Engineer: The target is the archaeal UPF0201 protein IPdc08_01048: MKISLKAVIYPTENSEKVSKAVKNIFPDLKLEVEKRKGYSVIKGKAKEIKALEKLYKMLRKEKILDTARNALMRTKQEDKVFFTINKQAAYVGRLNFSVESTLGAIEVEIEDGNIDVFIDWLAPETFEGKEI

The starting nanobody, numbered sequentially rather than by an antibody scheme: QVQLVESGGGLVRPGGSLRLSCAASGSIASFLQMGWYRQAPGKQRELVARILYYGNTNYADSVKGRFTISRDNAKNAVYLQMNSLKPEDTAVYYCNAYRGSSGRTDYWGQGTQVTVSS

In silico complex, binder last:
């Protein structure tokens, strides 16, 4: 499996706050900051499922498995899925998959040889509010 | 199609231990979930323990700390180590395999009897 993360840090944003937003959801992901002309980019990569352990737990605690599943299924291509997480929500420790800000989102791509099993693992179908 | 065969059940005294085994006739490596369910006379079947594709586990509250589920994909097998057994654990134990929502196929074993009695 391959995990790739990207978040743009715009000039009007605090780089420490954007980094914290990412770490609140992906505490085990090694992050690198690349400076660009007029902005910065946070990047992260991992090959192990441990990097998604916090996300897995948060999806269940916040009871948003159906929303997450819909987001993953809409973007599934071959062996990949792609989703975005709202930076402001992530900064306060919440998950929100909508992008409502001109300041972009935390962009995540997952590649796995068993992508359908990955989707079912992260965001299973539910019945009467319970995992099935 | 996958067939599941449980073994390791039997009669044991309270405080004793048993290890249940579930042998699969085919590969279980790509299954979302493997699990153990149990059903006592007059009761509904209940989840005892499950192990997911990436190795995370869940247990019924009544067995936490006493039971351990594990899987061996090379042997196409799933195990339930049951320690500190109580009379309330008396039931038929069923192995279950679930491919996930995209496959929507559950496979069930025929069950093995576990009896905990003086």
């Amino acid at each position: 499996m391959k995990i790739s993360l990207k978040a743009v840090i715009y000039p009007t944003e605090n780089s420490e706050k954007v980094s914290k937003a990412v770490k609140n959801i992906f505490p085990d992901l090694k992050l690198e900051v690349e400076k660009r002309k007029g902005y910065s980019v946070i990047k992260g990569k991992a090959k192990e499922i441990k990097a998604l352990e916090k996300l897995y737990k948060m999806l269940r605690k916040e009871k948003i498995l159906d929303t997450a599943r819909n987001a993953l299924m809409r973007t599934k291509q071959e062996d990949k899925v792609f989703f975005t997480i709202n930076k402001q929500a992530a900064y306060v420790g919440r998950l929100n998959f909508s992008v409502e800000s001109t300041l972009g989102a935390i962009e995540v791509e997952i590649e796995d040889g068993n992508i359908d099993v990955f989707i079912d693992w992260l965001a299973p179908e539910t019945f009467e509010g319970k995992e099935i | 199609q996958v067939q599941l065969v449980e073994s390791g059940g039997g009669l044991v005294r309270p405080g004793g231990s048993l290890r249940l085994s579930c042998a699969a006739s085919g590969s279980i490596a790509s299954f979302l979930q493997m699990g153990w369910y149990r059903q006592a006379p007059g009761k509904q079947r209940e989840l005892v323990a499950r192990i997911l594709y990436y190795g995370n586990t869940n247990y019924a509250d009544s067995v936490k700390g006493r039971f351990t589920i594990s899987r061996d994909n090379a042997k196409n097998a799933v195990y339930l180590q049951m320690n500190s057994l109580k009379p309330e654990d008396t039931a038929v134990y069923y192995c279950n395999a679930y491919r996930g929502s995209s496959g929507r196929t559950d496979y069930w074993g025929q069950g093995t009897q576990v009896t905990v009695s003086s």

Analyst: Every structure and binding effect discussed here is a computed prediction, not a laboratory measurement.

Engineer: The first trial mutates the binder's glutamine 33 to arginine, in CDR1. Is that predicted to be the better binder?

Analyst: Yes, predicted better. Gln33 has no steady contact, while Arg33 hydrogen-bonds to the backbone of the target's Ile132. That longer reach seems to outweigh losing the packing of binder Tyr53 on target Asn114 and the hydrogen bond from binder Asn56 to target Tyr56. This becomes the parent sequence.

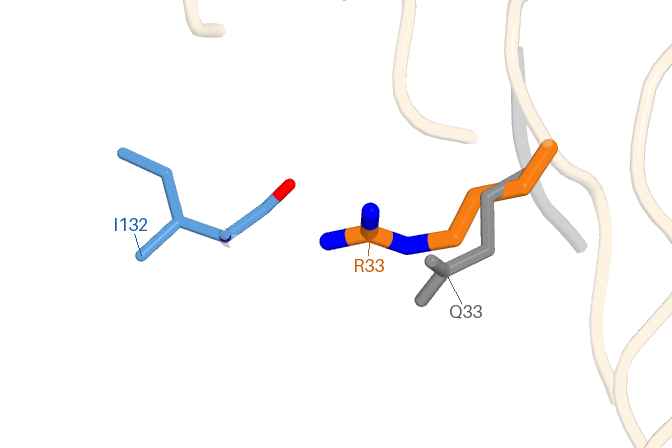
Glutamine 33 to arginine beside Ile132, with the old side chain gray, the new one orange and target residues blue. The close-ups each come from a single predicted structure, whose polar contacts are dashed; the text follows the consensus of the predictions, so the two can differ.

Engineer: Does leucine 52 to tyrosine, in CDR2, strengthen or weaken the modelled complex?

Analyst: It strengthens it greatly, so Tyr52 joins the parent sequence. Both residues pack against the target's Trp121, so the contacts alone don't explain the gain. An aromatic ring may simply fit the tryptophan better.

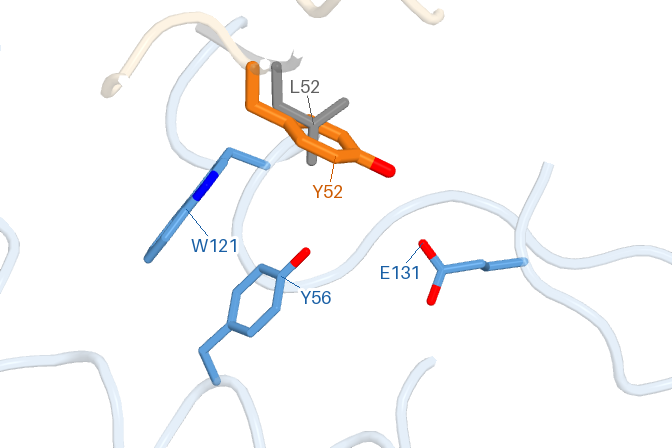
Leucine 52 to tyrosine, with the target's Tyr56, Trp121 and Glu131.

Engineer: Does serine 101 to leucine, in CDR3, leave binding intact?

Analyst: No, it badly impairs predicted binding. Ser101 hydrogen-bonds to the target's Arg69 and Asp120. Leucine keeps a backbone bond to Asp120 and rests against Asp120 and Glu125, but loses the side-chain bonds. A purely hydrocarbon group probably suits these charged neighbors poorly.

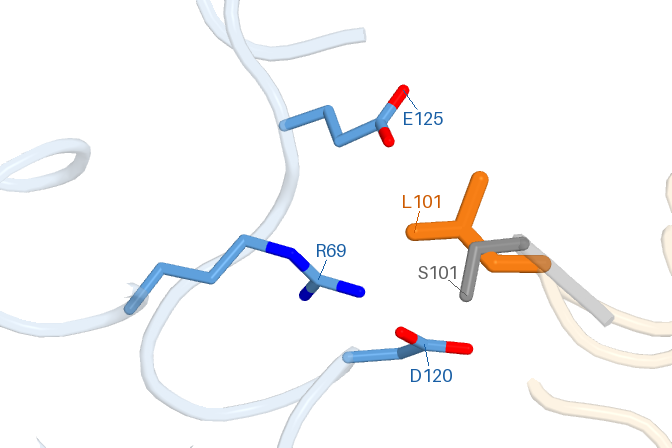
Serine 101 to leucine, with the target's Arg69, Asp120 and Glu125.

Engineer: Does glycine 100 to tyrosine, next door, weaken binding?

Analyst: Yes, severely, in the prediction. Gly100 only grazes the target's Asp120, and with tyrosine the binder cannot be placed reliably. There may be no room for a ring, or the loop may need glycine's flexibility.

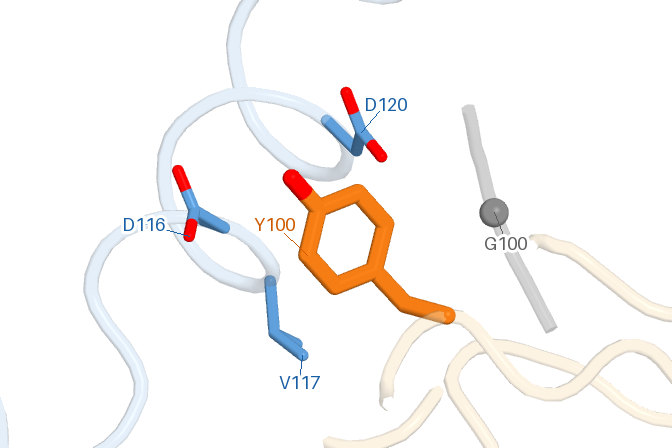
Glycine 100 to tyrosine, with the target's Asp116, Val117 and Asp120.

Engineer: Does leucine 32 to isoleucine, in CDR1, weaken the interaction with the target?

Analyst: Yes, the predicted interaction is far weaker. Leu32 lies against the target's Asp120 and Trp121, while the isoleucine variant has no dependable binding pose. Isoleucine is equally hydrophobic but branches nearer the backbone, which suggests that shape matters here.

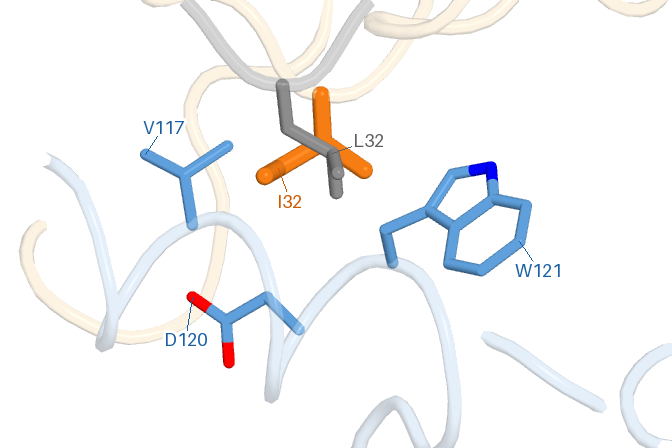
Leucine 32 to isoleucine, with the target's Val117, Asp120 and Trp121.

Engineer: How does binding shift, if at all, with arginine 33 to serine?

Analyst: The prediction shifts sharply downward. Arginine's hydrogen bond to the backbone of target Ile132 disappears, and serine makes no lasting contact. It is presumably too short to span the gap.

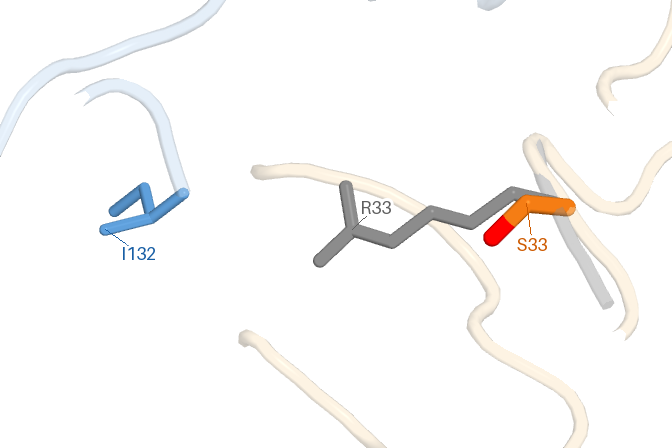
Arginine 33 to serine, with the target's Ile132.

Engineer: Is the arginine 33 to tryptophan variant predicted to bind better?

Analyst: No, predicted far worse. Tryptophan only brushes the target's Ile132 instead of bonding to it, and binder Tyr54 loses a hydrogen bond to target Asp112. Bulk evidently cannot replace a long, flexible, positively charged donor at the target's C-terminus.

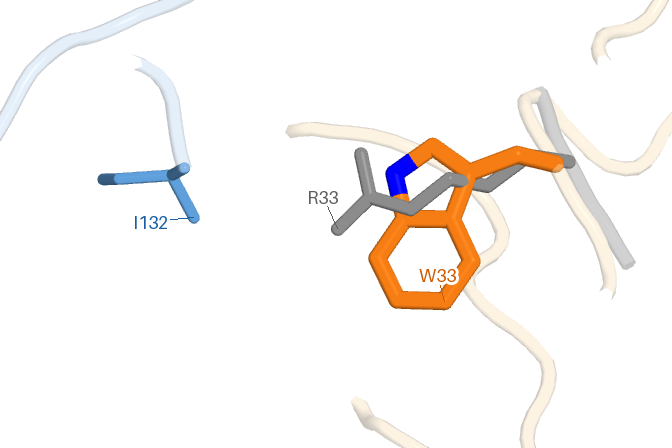
Arginine 33 to tryptophan, with the target's Ile132.

Engineer: Does leucine 32 to asparagine strengthen or weaken the complex?

Analyst: It is predicted to weaken it greatly. In place of leucine's packing on the target's Asp120 and Trp121, no trustworthy arrangement emerges. Asparagine branches like leucine but is polar. Taken with isoleucine, this suggests the site needs both leucine's shape and its hydrophobicity.

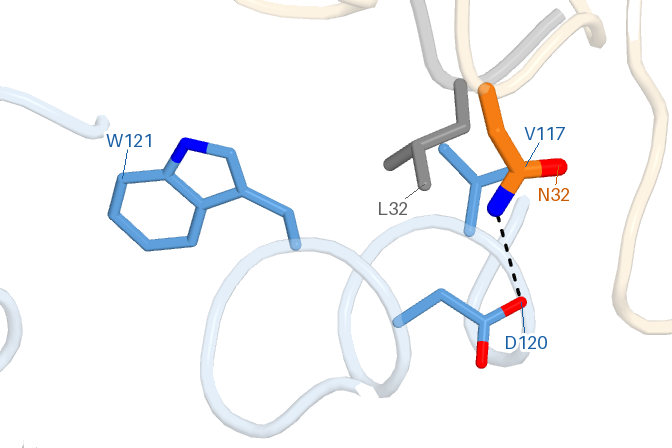
Leucine 32 to asparagine, with the target's Val117, Asp120 and Trp121.

Engineer: Does serine 101 to tyrosine leave binding intact?

Analyst: Yes, and it improves predicted binding. Tyrosine gives up serine's side-chain bonds to the target's Arg69 and Asp120 but keeps the backbone bond to Asp120. It packs against Arg69, Asp120, Pro124, Glu125 and Ile132, and hydrogen-bonds to the Ile132 backbone. Target Glu131 also gains a salt bridge with binder Arg33, plus a hydrogen bond and packing with binder Tyr52. Unlike leucine, tyrosine offers a broad ring with a polar tip, which may settle the target's tail against the binder. The parent sequence now carries Tyr101.

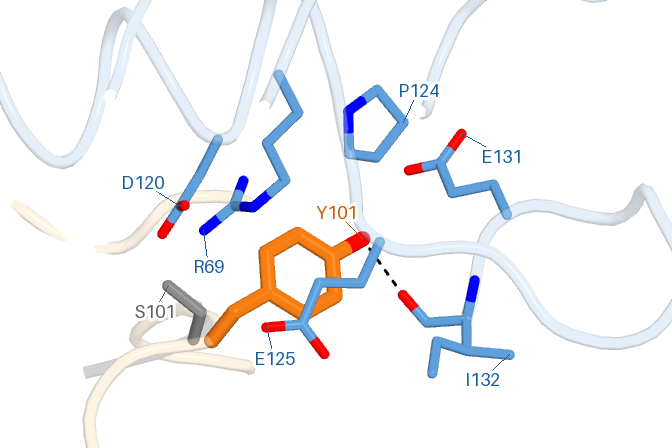
Serine 101 to tyrosine, with the target's Arg69, Asp120, Pro124, Glu125, Glu131 and Ile132.

Engineer: Does tyrosine 53 to histidine, in CDR2, weaken binding?

Analyst: No, predicted binding looks about the same. In this parent sequence, Tyr53 hydrogen-bonds to the target's Asn114 and packs on Asn114 and Val117. Histidine keeps only the Val117 contact, so the Asn114 contacts appear dispensable. With no clear gain, Tyr53 stays.

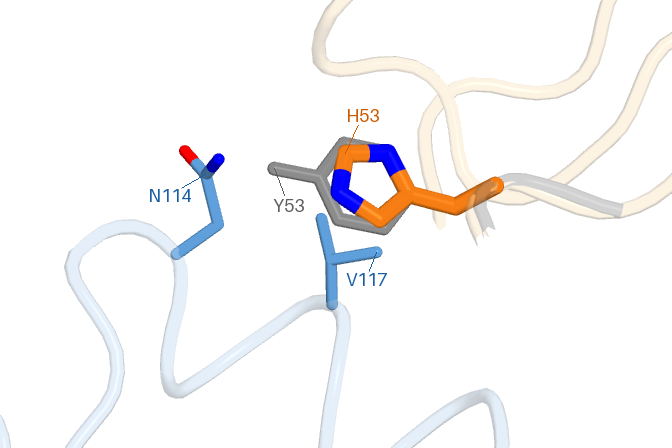
Tyrosine 53 to histidine, with the target's Asn114 and Val117.

Engineer: Does tyrosine 52 to asparagine weaken the interaction?

Analyst: Yes, the modelled interaction weakens drastically. Tyr52 sits against the target's Trp121 and Glu131 and hydrogen-bonds to the glutamate, whereas asparagine leaves the binder's position uncertain. A short amide probably cannot cover the tryptophan as leucine does, much less as tyrosine does.

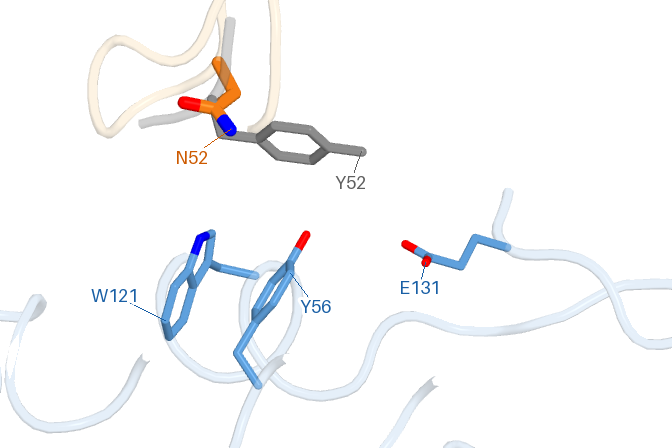
Tyrosine 52 to asparagine, with the target's Tyr56, Trp121 and Glu131.

Engineer: How does binding shift with arginine 104 to serine, in CDR3?

Analyst: It shifts far downward in the prediction. Arg104 forms a salt bridge with the target's Glu125, while serine finds no stable partner. Binder Tyr52 also stops packing on target Glu131. This acidic stretch appears to want a positive charge within reach.

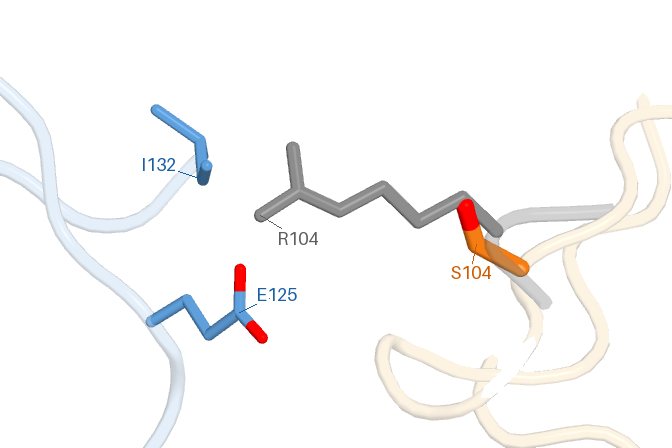
Arginine 104 to serine, with the target's Glu125 and Ile132.

Engineer: Is serine 30 to threonine, in CDR1, predicted to give a better binder?

Analyst: No, predicted comparable. Either residue only skims the target's Asn114 and Val117, so the extra methyl group seems to matter little at this edge. The parent sequence keeps Ser30.

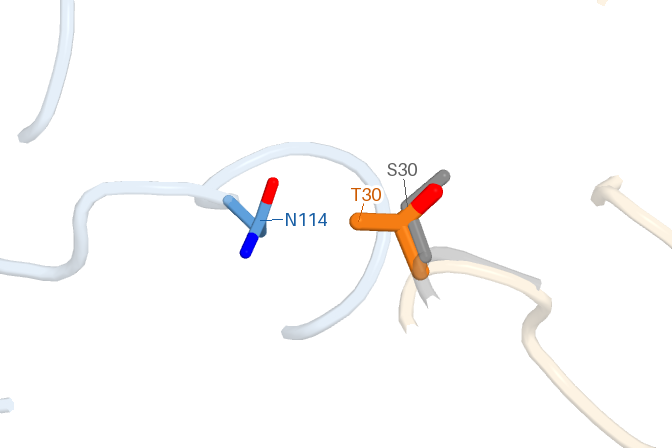
Serine 30 to threonine, with the target's Asn114.

Engineer: Does tyrosine 101 to valine strengthen or weaken the complex?

Analyst: It weakens the predicted complex greatly. Valine retains only the backbone bond to the target's Asp120 and packing on Glu125. The ring's other contacts and the Ile132 bond vanish, as do the links from binder Arg33 and Tyr52 to target Glu131. That supports the idea that Tyr101 steadies the tail.

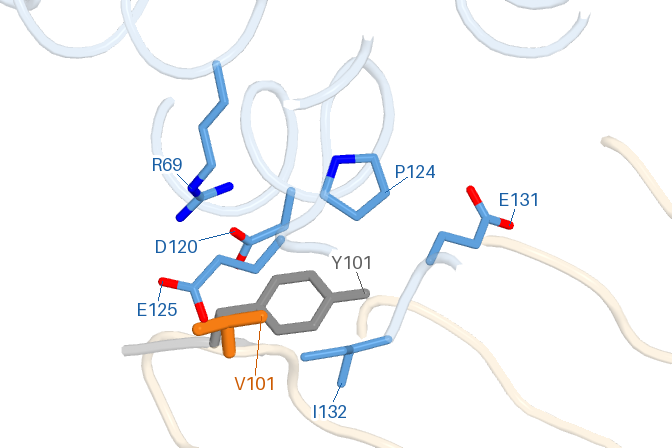
Tyrosine 101 to valine, with the target's Arg69, Asp120, Pro124, Glu125, Glu131 and Ile132.

Engineer: Does tyrosine 53 to leucine leave binding intact?

Analyst: No, predicted binding suffers heavily. Like histidine, leucine keeps the target's Val117 and loses Asn114, so that loss alone cannot explain it. Although binder Leu32 gains packing on Val117, target Glu131 loses its salt bridge with Arg33 and its packing with Tyr52. A flat, partly polar ring at 53 may help align the binder.

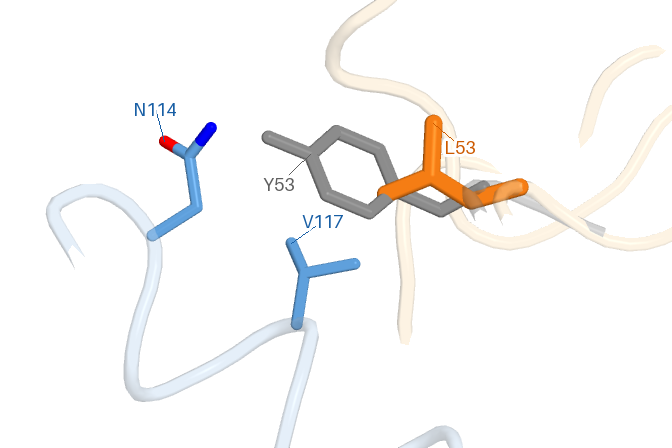
Tyrosine 53 to leucine, with the target's Asn114 and Val117.

Engineer: Does arginine 50 to histidine, in CDR2, weaken binding?

Analyst: Yes, it is predicted to. Arg50 has only marginal contact with the target's Glu131, and histidine has no steady contact at all. Yet Glu131 again loses the Arg33 salt bridge and Tyr52 packing, so arginine's nearby charge may help hold it in place.

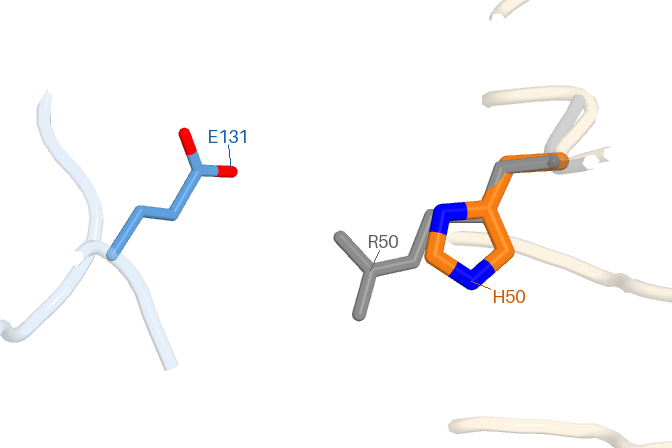
Arginine 50 to histidine, with the target's Glu131.

Engineer: Which design comes out best overall?

Analyst: The one combining glutamine 33 to arginine, leucine 52 to tyrosine and serine 101 to tyrosine. It is predicted to bind far better than the start, with a confidently modelled interface: QVQLVESGGGLVRPGGSLRLSCAASGSIASFLRMGWYRQAPGKQRELVARIYYYGNTNYADSVKGRFTISRDNAKNAVYLQMNSLKPEDTAVYYCNAYRGYSGRTDYWGQGTQVTVSS

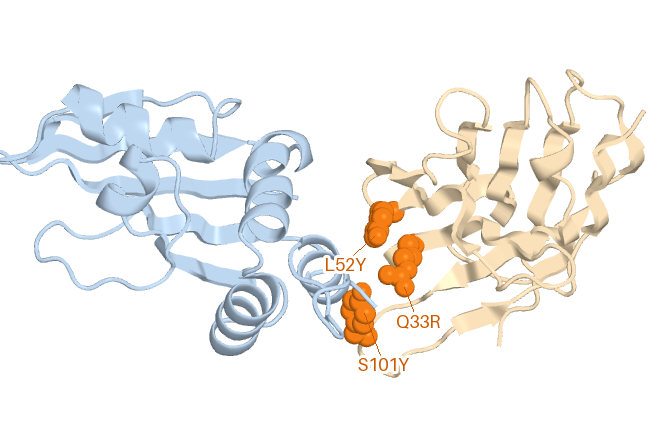
The final complex, with the target pale blue, the binder pale orange and side chains that differ from the start as orange spheres.

Engineer: What does this target want from a binder?

Analyst: The predictions favor close packing around the target's helical Asp120 and Trp121, with leucine at binder position 32 and tyrosine at 52. Binder Tyr54 also packs on the target's Met1, Ile49, Phe118 and Trp121, and binder Asn56 hydrogen-bonds to target Tyr56 and Trp121, though neither position is varied.

Along the target's acidic tail, they favor long, positive side chains: Arg104 for Glu125, Arg33 for Glu131 and the Ile132 backbone, and Arg50 nearby. Tyrosine at 101 links the helices to that tail. Position 53 accepts tyrosine or histidine, and 30 accepts serine or threonine.

They disfavor a bulky ring at 100, aliphatic side chains at 53 or 101, asparagine at 32 or 52, isoleucine at 32, and giving up any of those arginines.